# Reading mutations in a minibinder against a Sphingomonas phosphohydrolase

The target is a phosphohydrolase from Sphingomonas, or possibly one domain of it. Its site is a mostly helical surface, with nonpolar side chains bordered by charged ones.

Target sequence: MLYPDSMVAEIFATFARHGAESYGENVTQIDHALQCAQLAVDHDCADTLVAAALLHDIGRLLEPAGNDGEHYGIDARHEDIGARALATCFPPTVTEPIRLHVAAKRYLCAVDAGYRATLSDASLSSLAVQGGAMTDEEVVRFRAEPFFAEAILLRRFDDWGKRTGCPVAALESYRPLLDALISTKVRHE

Starting minibinder, 63 residues: MLENESEAMKQGNRVMRNVPDKGEAISQIQALAEEQKSLATTSQDKSAIDHIAELIIIKVQKR

Modelled complex:
């Protein structure tokens, strides 16, 4: 039930149900989402990238059982789950950076020698399950993605948005931004 | 999260928003990145600034 009139309500309900979970990080999922969105706002990103940052981990909340499987070597594929769920109402400028944000981690591990050392323990642990650093062939293909740059920027916010005690705008403050992006998608379909 | 990387991202995004001509936008982003690198103290910070500028230039080229 992901219709335009109910999509934002379902997003907020999903955060209400599961946003207090941490899934191995030192912040809750809701705090992480809000920090990432705030980083995108503070860095003058387009509204679509702000929404992508807010929603990038929503797949972990939509299918929470998948997060436990990572301890047993099973990739949760949360970026795919989240992007697919959002694609019914949001444009690719929101959903594609989300779909690609794990690939962006694997990419940075392959091309930026210092990057792996900066990962949180949870992100490093999931890296192995997700396929590790990209191969040279994967790097070439990833650079050809239309939303390659947005995915890398989103990944930077994902990595930065893990501060305990960081003040952030409330989830409700994002309702007008999300409503506007959904209305735009509906008009173009 | 380095201050110079963050500032480079803000400056580049503002140029992309405000400068419609692609060639002019790319030139301004490159100039701002050089200025930020002149303020950086490590090669790692300078490399990060260049990487951010490259990403934003890719976005400008797609407009």
């Amino acid at each position: 039930m992901l219709y335009p009139d109910s999509m934002v309500a379902e997003i907020f309900a999903t955060f209400a149900r599961h946003g207090a979970e941490s899934y191995g990080e030192n912040v809750t999922q809701i705090d992480h989402a809000l920090q990432c969105a705030q980083l995108a706002v503070d860095h003058d990103c387009a509204d679509t990238l702000v929404a992508a940052a807010l929603l990038h981990d929503i797949g972990r909340l939509l299918e929470p059982a998948g997060n436990d499987g990572e301890h047993y070597g099973i990739d949760a594929r949360h970026e795919d789950i989240g992007a697919r769920a959002l694609a019914t109402c949001f444009p690719p400028t929101v959903t594609e950076p989300i779909r690609l944000h794990v690939a962006a981690k694997r990419y940075l591990c392959a091309v930026d020698a210092g990057y792996r050392a900066t990962l949180s323990d949870a992100s490093l642990s999931s890296l192995a399950v997700q396929g590790g650093a990209m191969t040279d062939e994967e790097v070439v293909r990833f650079r050809a993605e239309p939303f390659f740059a947005e995915a890398i920027l989103l990944r930077r916010f994902d990595d930065w948005g893990k501060r305990t005690g960081c003040p952030v705008a409330a989830l409700e403050s994002y309702r007008p931004l999300l409503d506007a992006l959904i209305s735009t998608k509906v008009r173009h379909e | 999260m380095l201050e110079n990387e963050s500032e480079a991202m803000k400056q580049g995004n503002r140029v992309m928003r405000n400068v419609p001509d692609k060639g002019e936008a790319i030139s301004q982003i490159q100039a701002l990145a050089e200025e930020q690198k002149s303020l950086a103290t490590t090669s790692q910070d300078k490399s990060a600034i260049d990487h951010i500028a490259e990403l934003i230039i890719i976005k400008v080229q797609k407009r």

Every structure and binding outcome here is computed rather than measured.

At the start, the binder's first helix lays Met9 against target His43, Leu153, Phe157 and Trp160, while its third helix covers target Phe148, Ala149, Glu150 and Ile152. Each trial mutates the binder and is compared with the reference, the best design so far.

## Trial 1: Arg14 to Glu, Leu55 to Met

Problem: Does the variant with Arg14 to Glu and Leu55 to Met gain or lose predicted affinity?

Solution: It loses a great deal, and no reliable pose emerges. In the reference, Arg14 forms a salt bridge with target Asp44, and Leu55 rests on target Phe148, Ala149, Ile152 and Leu153. Glutamate may repel the aspartate, and methionine may fit the nonpolar patch poorly, but the effects cannot be separated.

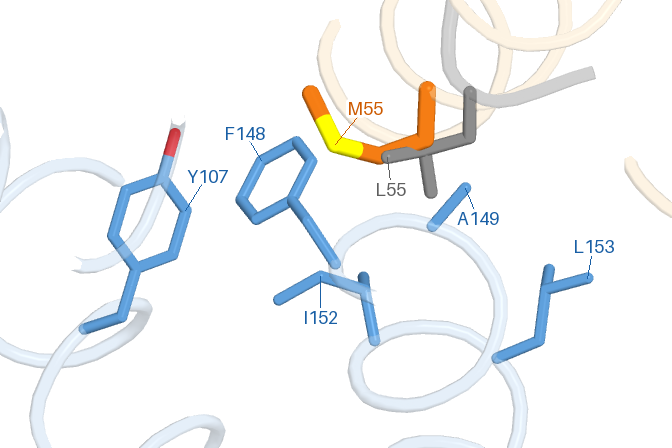
Leu55 to Met near target Phe148, Ala149, Ile152 and Leu153, with the old side chain gray, the new one orange and target residues blue. Throughout, dashed lines are the polar contacts of just the one model drawn; some don't hold up in repeat predictions, and the text doesn't count them.

## Trial 2: Lys10 to Leu, Ile58 to Leu

Problem: Do Lys10 to Leu and Ile58 to Leu weaken or strengthen the modelled association?

Solution: They weaken it severely, leaving the binder's placement uncertain. Lys10 normally lies against target His43, and Ile58 against target Phe148 and Ala149. Removing a positive charge near acidic target residues could hurt, as could altering the branching at position 58.

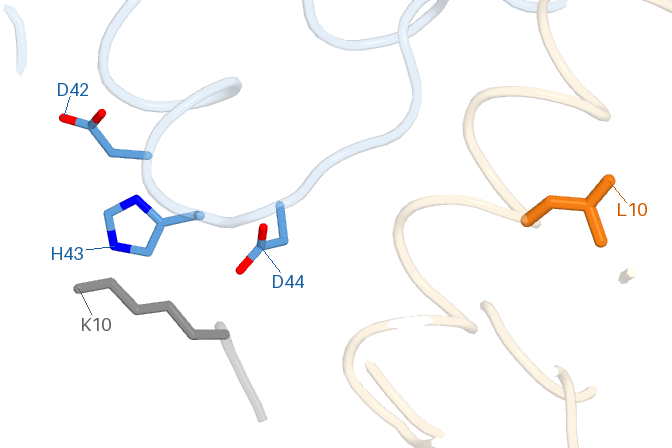
Lys10 to Leu, overlaid on the reference pose, near target Asp42, His43 and Asp44.

## Trial 3: Lys59 to Leu

Problem: Which direction does predicted binding move with Lys59 to Leu?

Solution: Upward, and this variant becomes the reference. Both side chains reach from the third helix to target Ala149 and Glu150. Lysine makes no salt bridge there, so leucine plausibly offers similar packing without the cost of partly burying a charge.

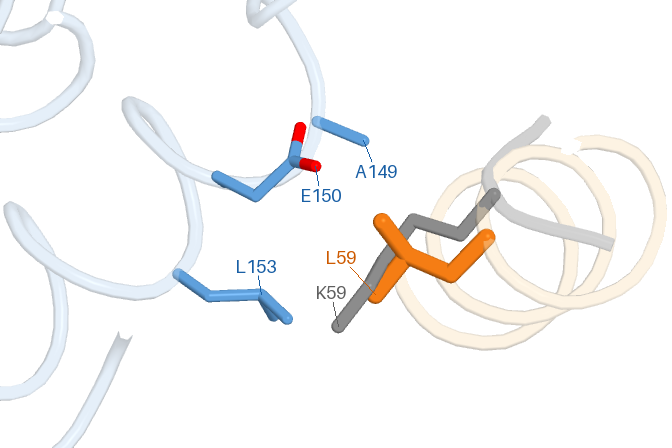
Lys59 to Leu beside target Ala149, Glu150 and Leu153.

## Trial 4: Lys62 to Ser

Problem: Tag the prediction for Lys62 to Ser as better, worse or a tie.

Solution: Worse, by a wide margin. Near the end of the third helix, Lys62 forms a hydrogen bond with the backbone of target Pro146 and a salt bridge with target Glu150. Serine keeps neither, probably because it is short and uncharged. Some packing by binder Ser6 and Leu55 also disappears.

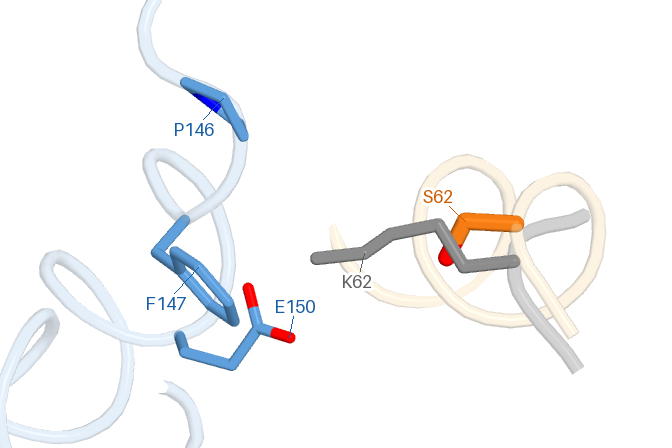
Lys62 to Ser beside target Pro146, Phe147 and Glu150.

## Trial 5: Ser6 to Ile, Arg14 to Lys

Problem: Would you expect Ser6 to Ile with Arg14 to Lys to improve or spoil binding?

Solution: The pair seems to do neither in the prediction, so the reference stays. Position 6 loses its hydrogen bond to target His43, and position 14 its salt bridge to target Asp44. The pose shifts, bringing binder Leu32 and Gln36 onto target His43, which may offset the losses.

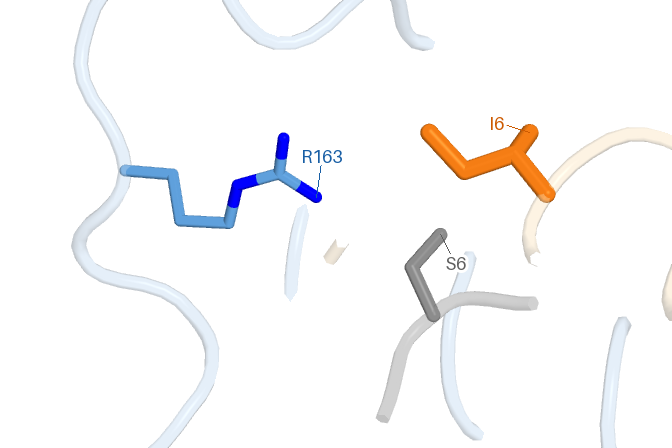
Ser6 to Ile near target Arg163, with the reference overlaid on the new pose.

## Trial 6: Lys10 to Leu, Lys62 to Trp

Problem: Is predicted affinity gained or lost with Lys10 to Leu and Lys62 to Trp?

Solution: Much is lost, and the complex has no dependable pose. Tryptophan cannot reproduce the salt bridge from Lys62 to target Glu150. That fits trial 4, although replacing Lys10 beside target His43 may also contribute.

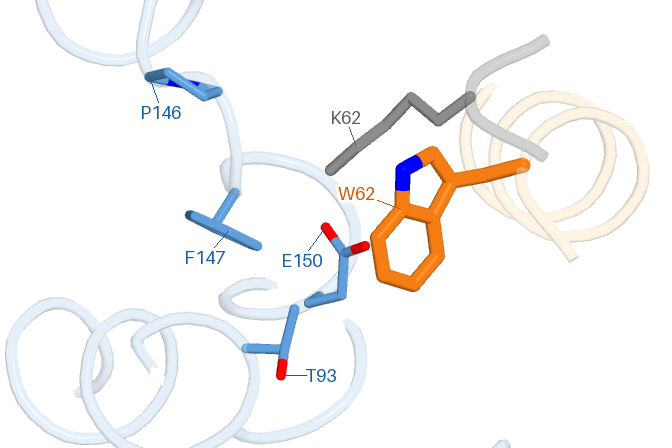
Lys62 to Trp near target Pro146, Phe147 and Glu150.

## Trial 7: Leu59 to Trp

Problem: Does Leu59 to Trp weaken or strengthen the computed association?

Solution: It weakens it greatly, and the binder cannot be placed with confidence. The space by target Ala149 and Glu150 accepts leucine or flexible lysine, but is probably too tight for a rigid double ring.

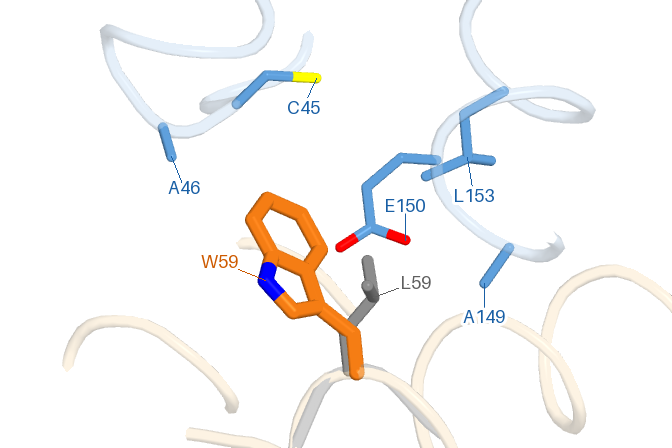
Leu59 to Trp, overlaid on the reference pose, near target Cys45, Ala149, Glu150 and Leu153.

## Trial 8: Asn13 to Val, Leu59 to Tyr

Problem: Which way does modelled binding move with Asn13 to Val and Leu59 to Tyr?

Solution: Sharply downward, with no trustworthy pose. Valine's side chain cannot make Asn13's hydrogen bond to the backbone of target His43. Tyrosine may crowd target Ala149 and Glu150, as suspected for tryptophan, but neither mutation is tested alone.

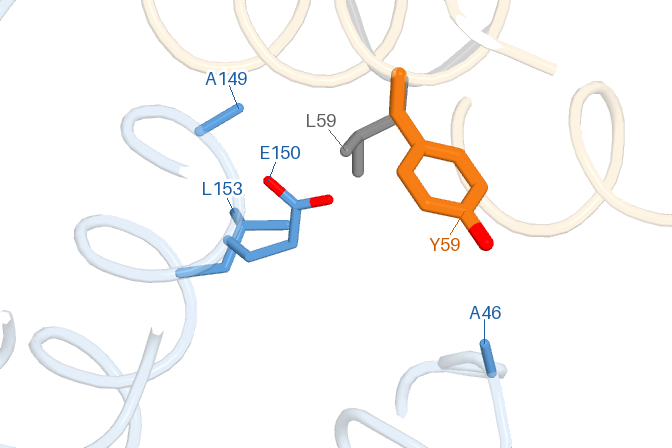
Leu59 to Tyr, overlaid on the reference pose, near target Ala46, Ala149, Glu150 and Leu153.

## Trial 9: Asn13 to His, Arg14 to Tyr

Problem: Is Asn13 to His with Arg14 to Tyr predicted to be better, worse or a tie?

Solution: Far worse. His13 keeps the hydrogen bond to the backbone of target His43 and adds contact with target Cys45, but Tyr14 lets go of target Asp44. The missing salt bridge may matter when no shift in pose compensates, though the bulkier histidine could share the blame.

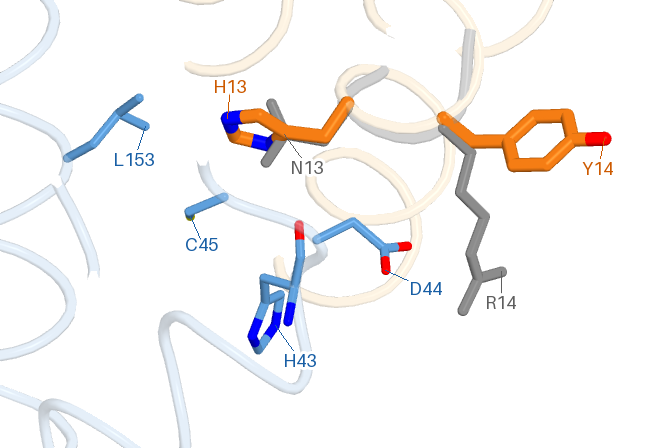
Asn13 to His and Arg14 to Tyr near target His43, Asp44 and Cys45.

## Trial 10: Asn13 to Thr, Arg17 to Tyr

Problem: Please say whether Asn13 to Thr with Arg17 to Tyr tends to improve or spoil predicted binding.

Solution: It seems to do neither, and the reference stands. Both original residues touch target Asp44, while neither replacement holds a lasting target contact. The binder adopts a different pose, so the tie says little about these side chains in the original one.

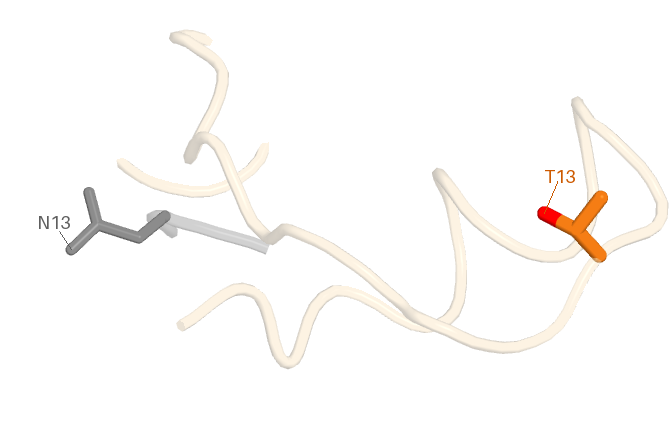
Asn13 to Thr, with the reference overlaid on the new pose and no target residue near enough to draw.

## Trial 11: Glu5 to Ala, Leu32 to Ile

Problem: Does the variant with Glu5 to Ala and Leu32 to Ile gain or lose computed affinity?

Solution: It gains, and both mutations enter the reference. Glu5 has a salt bridge to target Arg156 and leans on target Trp160, whereas alanine only grazes that ring. Position 32, in the second helix, has no stable target contact before or after.

Elsewhere, binder Gln44 meets target Gly114, binder Ser47 hydrogen-bonds to target Asp112, and the backbone of binder Ser6 bonds to target His43. The binder may be settling more favorably, but neither mutation can take sole credit.

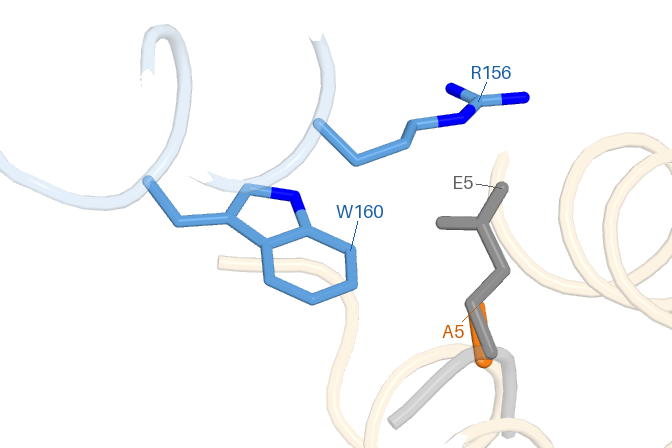
Glu5 to Ala beside target Arg156 and Trp160.

## Trial 12: Ile52 to Ala

Problem: Does Ile52 to Ala weaken or strengthen the predicted association?

Solution: It weakens it. Ile52 reaches from the third helix to target Trp160, and alanine appears too short to cover that ring. The hydrogen bonds gained in trial 11 vanish too, suggesting that isoleucine helps seat the binder.

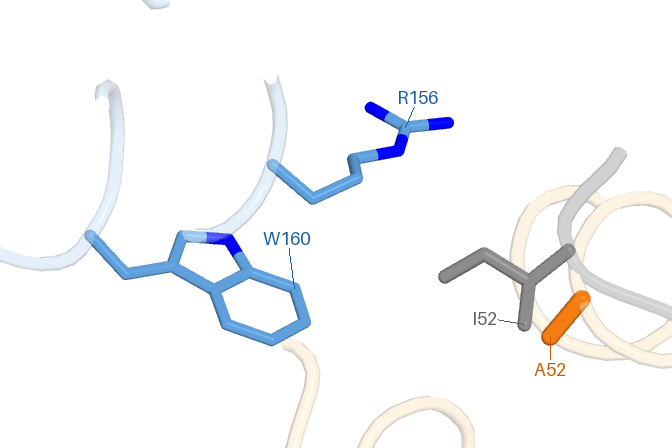
Ile52 to Ala beside target Arg156 and Trp160.

## Trial 13: Ser6 to Ile

Problem: Which direction does computed binding take with Ser6 to Ile alone?

Solution: Steeply downward, with no convincing pose. Ser6 hydrogen-bonds to target His43 while lying against target Trp160. Isoleucine lacks the hydroxyl and is probably too large for this gap. Its tie in trial 5 comes with a different surrounding sequence and a shifted pose, where it makes no lasting target contact.

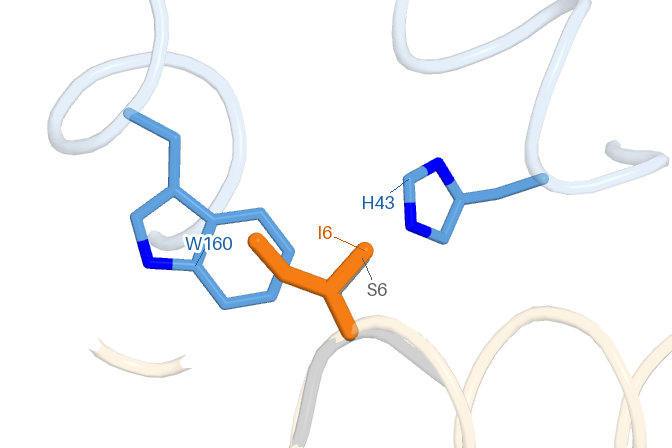
Ser6 to Ile, overlaid on the reference pose, near target His43 and Trp160.

## Trial 14: Asn13 to Ile

Problem: Tag the prediction for Asn13 to Ile: better, worse or tie.

Solution: Tie, so Asn13 stays. Isoleucine gives up the hydrogen bond to the backbone of target His43 but rests against that residue and target Asp44. Packing can apparently stand in for this bond.

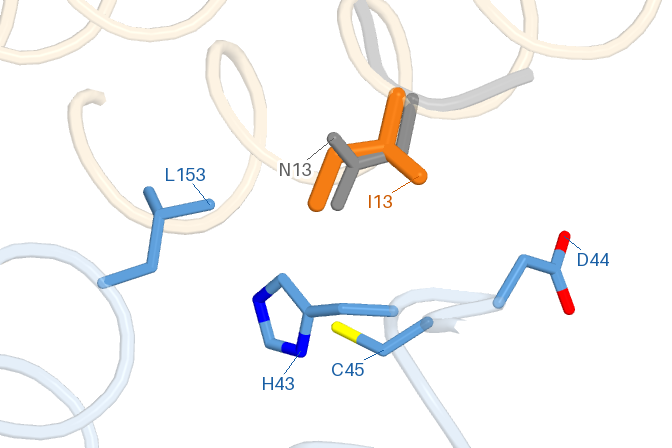
Asn13 to Ile near target His43, Asp44 and Cys45.

## Trial 15: Lys10 to Arg, Ile58 to Met

Problem: Could you say whether Lys10 to Arg and Ile58 to Met improve or spoil modelled binding?

Solution: They spoil it. Arg10 stays on target His43 and adds a hydrogen bond to the backbone of target Asp42, while Met58 keeps contact with target Phe148. Binder Leu55 parts from target Leu153, but that also happens in the preceding tie, so the contacts do not explain the decline.

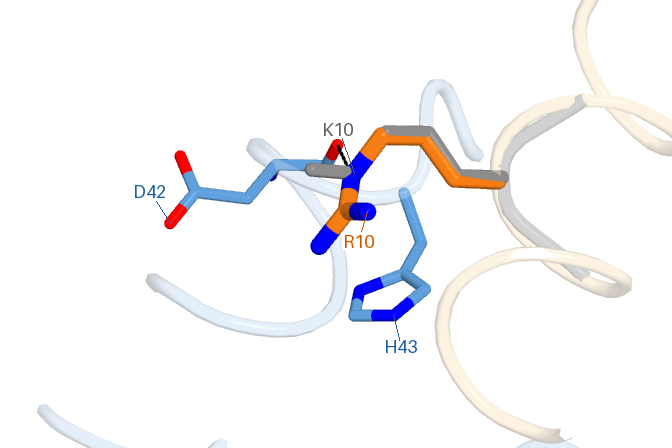
Lys10 to Arg beside target Asp42 and His43.

## Trial 16: His51 to Lys, Leu59 to Ile

Problem: Does the binder gain or lose predicted affinity with His51 to Lys and Leu59 to Ile?

Solution: It loses. His51 lies against target Val111 and Asp112 and hydrogen-bonds to the valine's backbone, all of which lysine trades for a salt bridge with the aspartate. Ile59 keeps leucine's partners, while binder Ser6 and Met9 lose contacts. Either the missing ring or the altered branching could unsettle the fit.

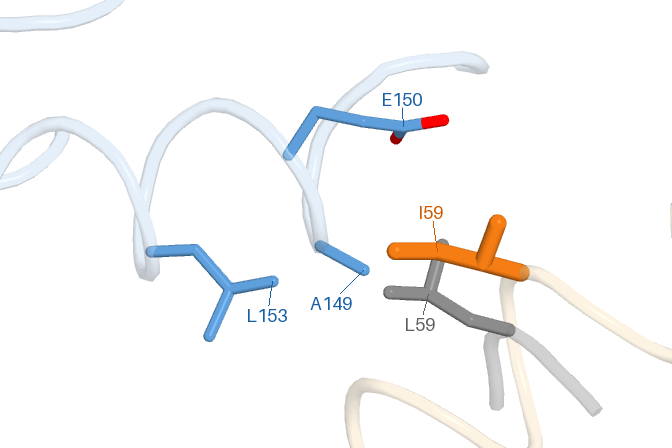
Leu59 to Ile beside target Ala149, Glu150 and Leu153.

## Trial 17: Leu2 to Tyr, Leu55 to Ala

Problem: Do Leu2 to Tyr and Leu55 to Ala weaken or strengthen the modelled association?

Solution: They strengthen it, and both are kept. In the binder's opening loop, Leu2 only brushes target Arg156 and Trp160, whereas tyrosine rests on target Trp160 and Thr118 and hydrogen-bonds to the threonine.

Ala55 gives up target Phe148 but retains target Ala149, Ile152 and Leu153. Its small size may let the third helix approach more closely, since binder Ile52 now meets target Arg156 and binder Ile56 meets target Leu153. Each mutation's share is unknown.

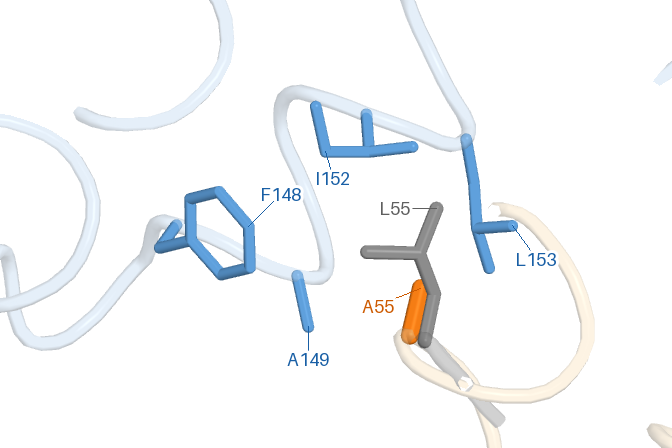
Leu55 to Ala beside target Phe148, Ala149, Ile152 and Leu153.

## The resulting design

The best design is that of trial 17, predicted to bind far better than the start. It carries Leu2 to Tyr, Glu5 to Ala, Leu32 to Ile, Leu55 to Ala and Lys59 to Leu.

Final sequence: MYENASEAMKQGNRVMRNVPDKGEAISQIQAIAEEQKSLATTSQDKSAIDHIAEAIIILVQKR

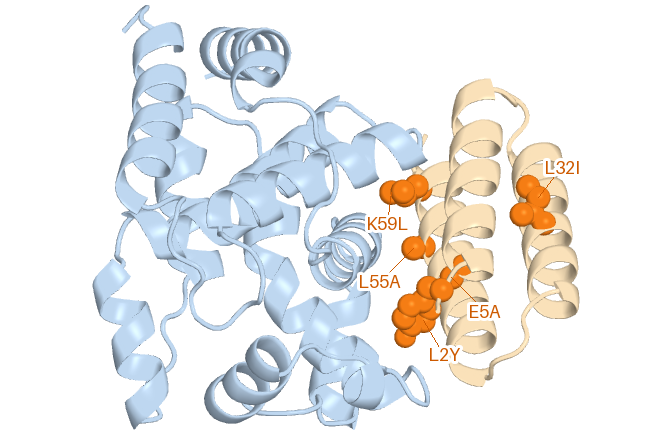
The final complex, with the target pale blue, the binder pale orange and side chains that differ from the start as orange spheres.

## What this target wants from a binder

The predictions favor a closely fitted nonpolar center. Binder Met9, Ile52, Ala55, Ile56, Ile58 and Leu59 cover the surface around target Phe148, Ala149, Leu153 and Trp160. Single mutations support isoleucine over alanine at 52, and leucine over lysine or tryptophan at 59. Tyr2 with Ala55, and Ala5 with Ile32, are favored only as pairs, and Met9 is untested.

Around that center, the predictions favor a small polar serine at binder position 6, facing target His43, and a long, positive lysine at 62, reaching target Pro146 and Glu150. With less certainty, they support keeping binder Lys10, His51 and an arginine near target Asp44, whose salt bridge comes from Arg14 at the start and Arg17 at the end. Binder position 13 accepts asparagine or isoleucine.

The predictions argue against bulk at binder position 6, aromatic rings at 59, trimming Ile52 and removing the charge at 62.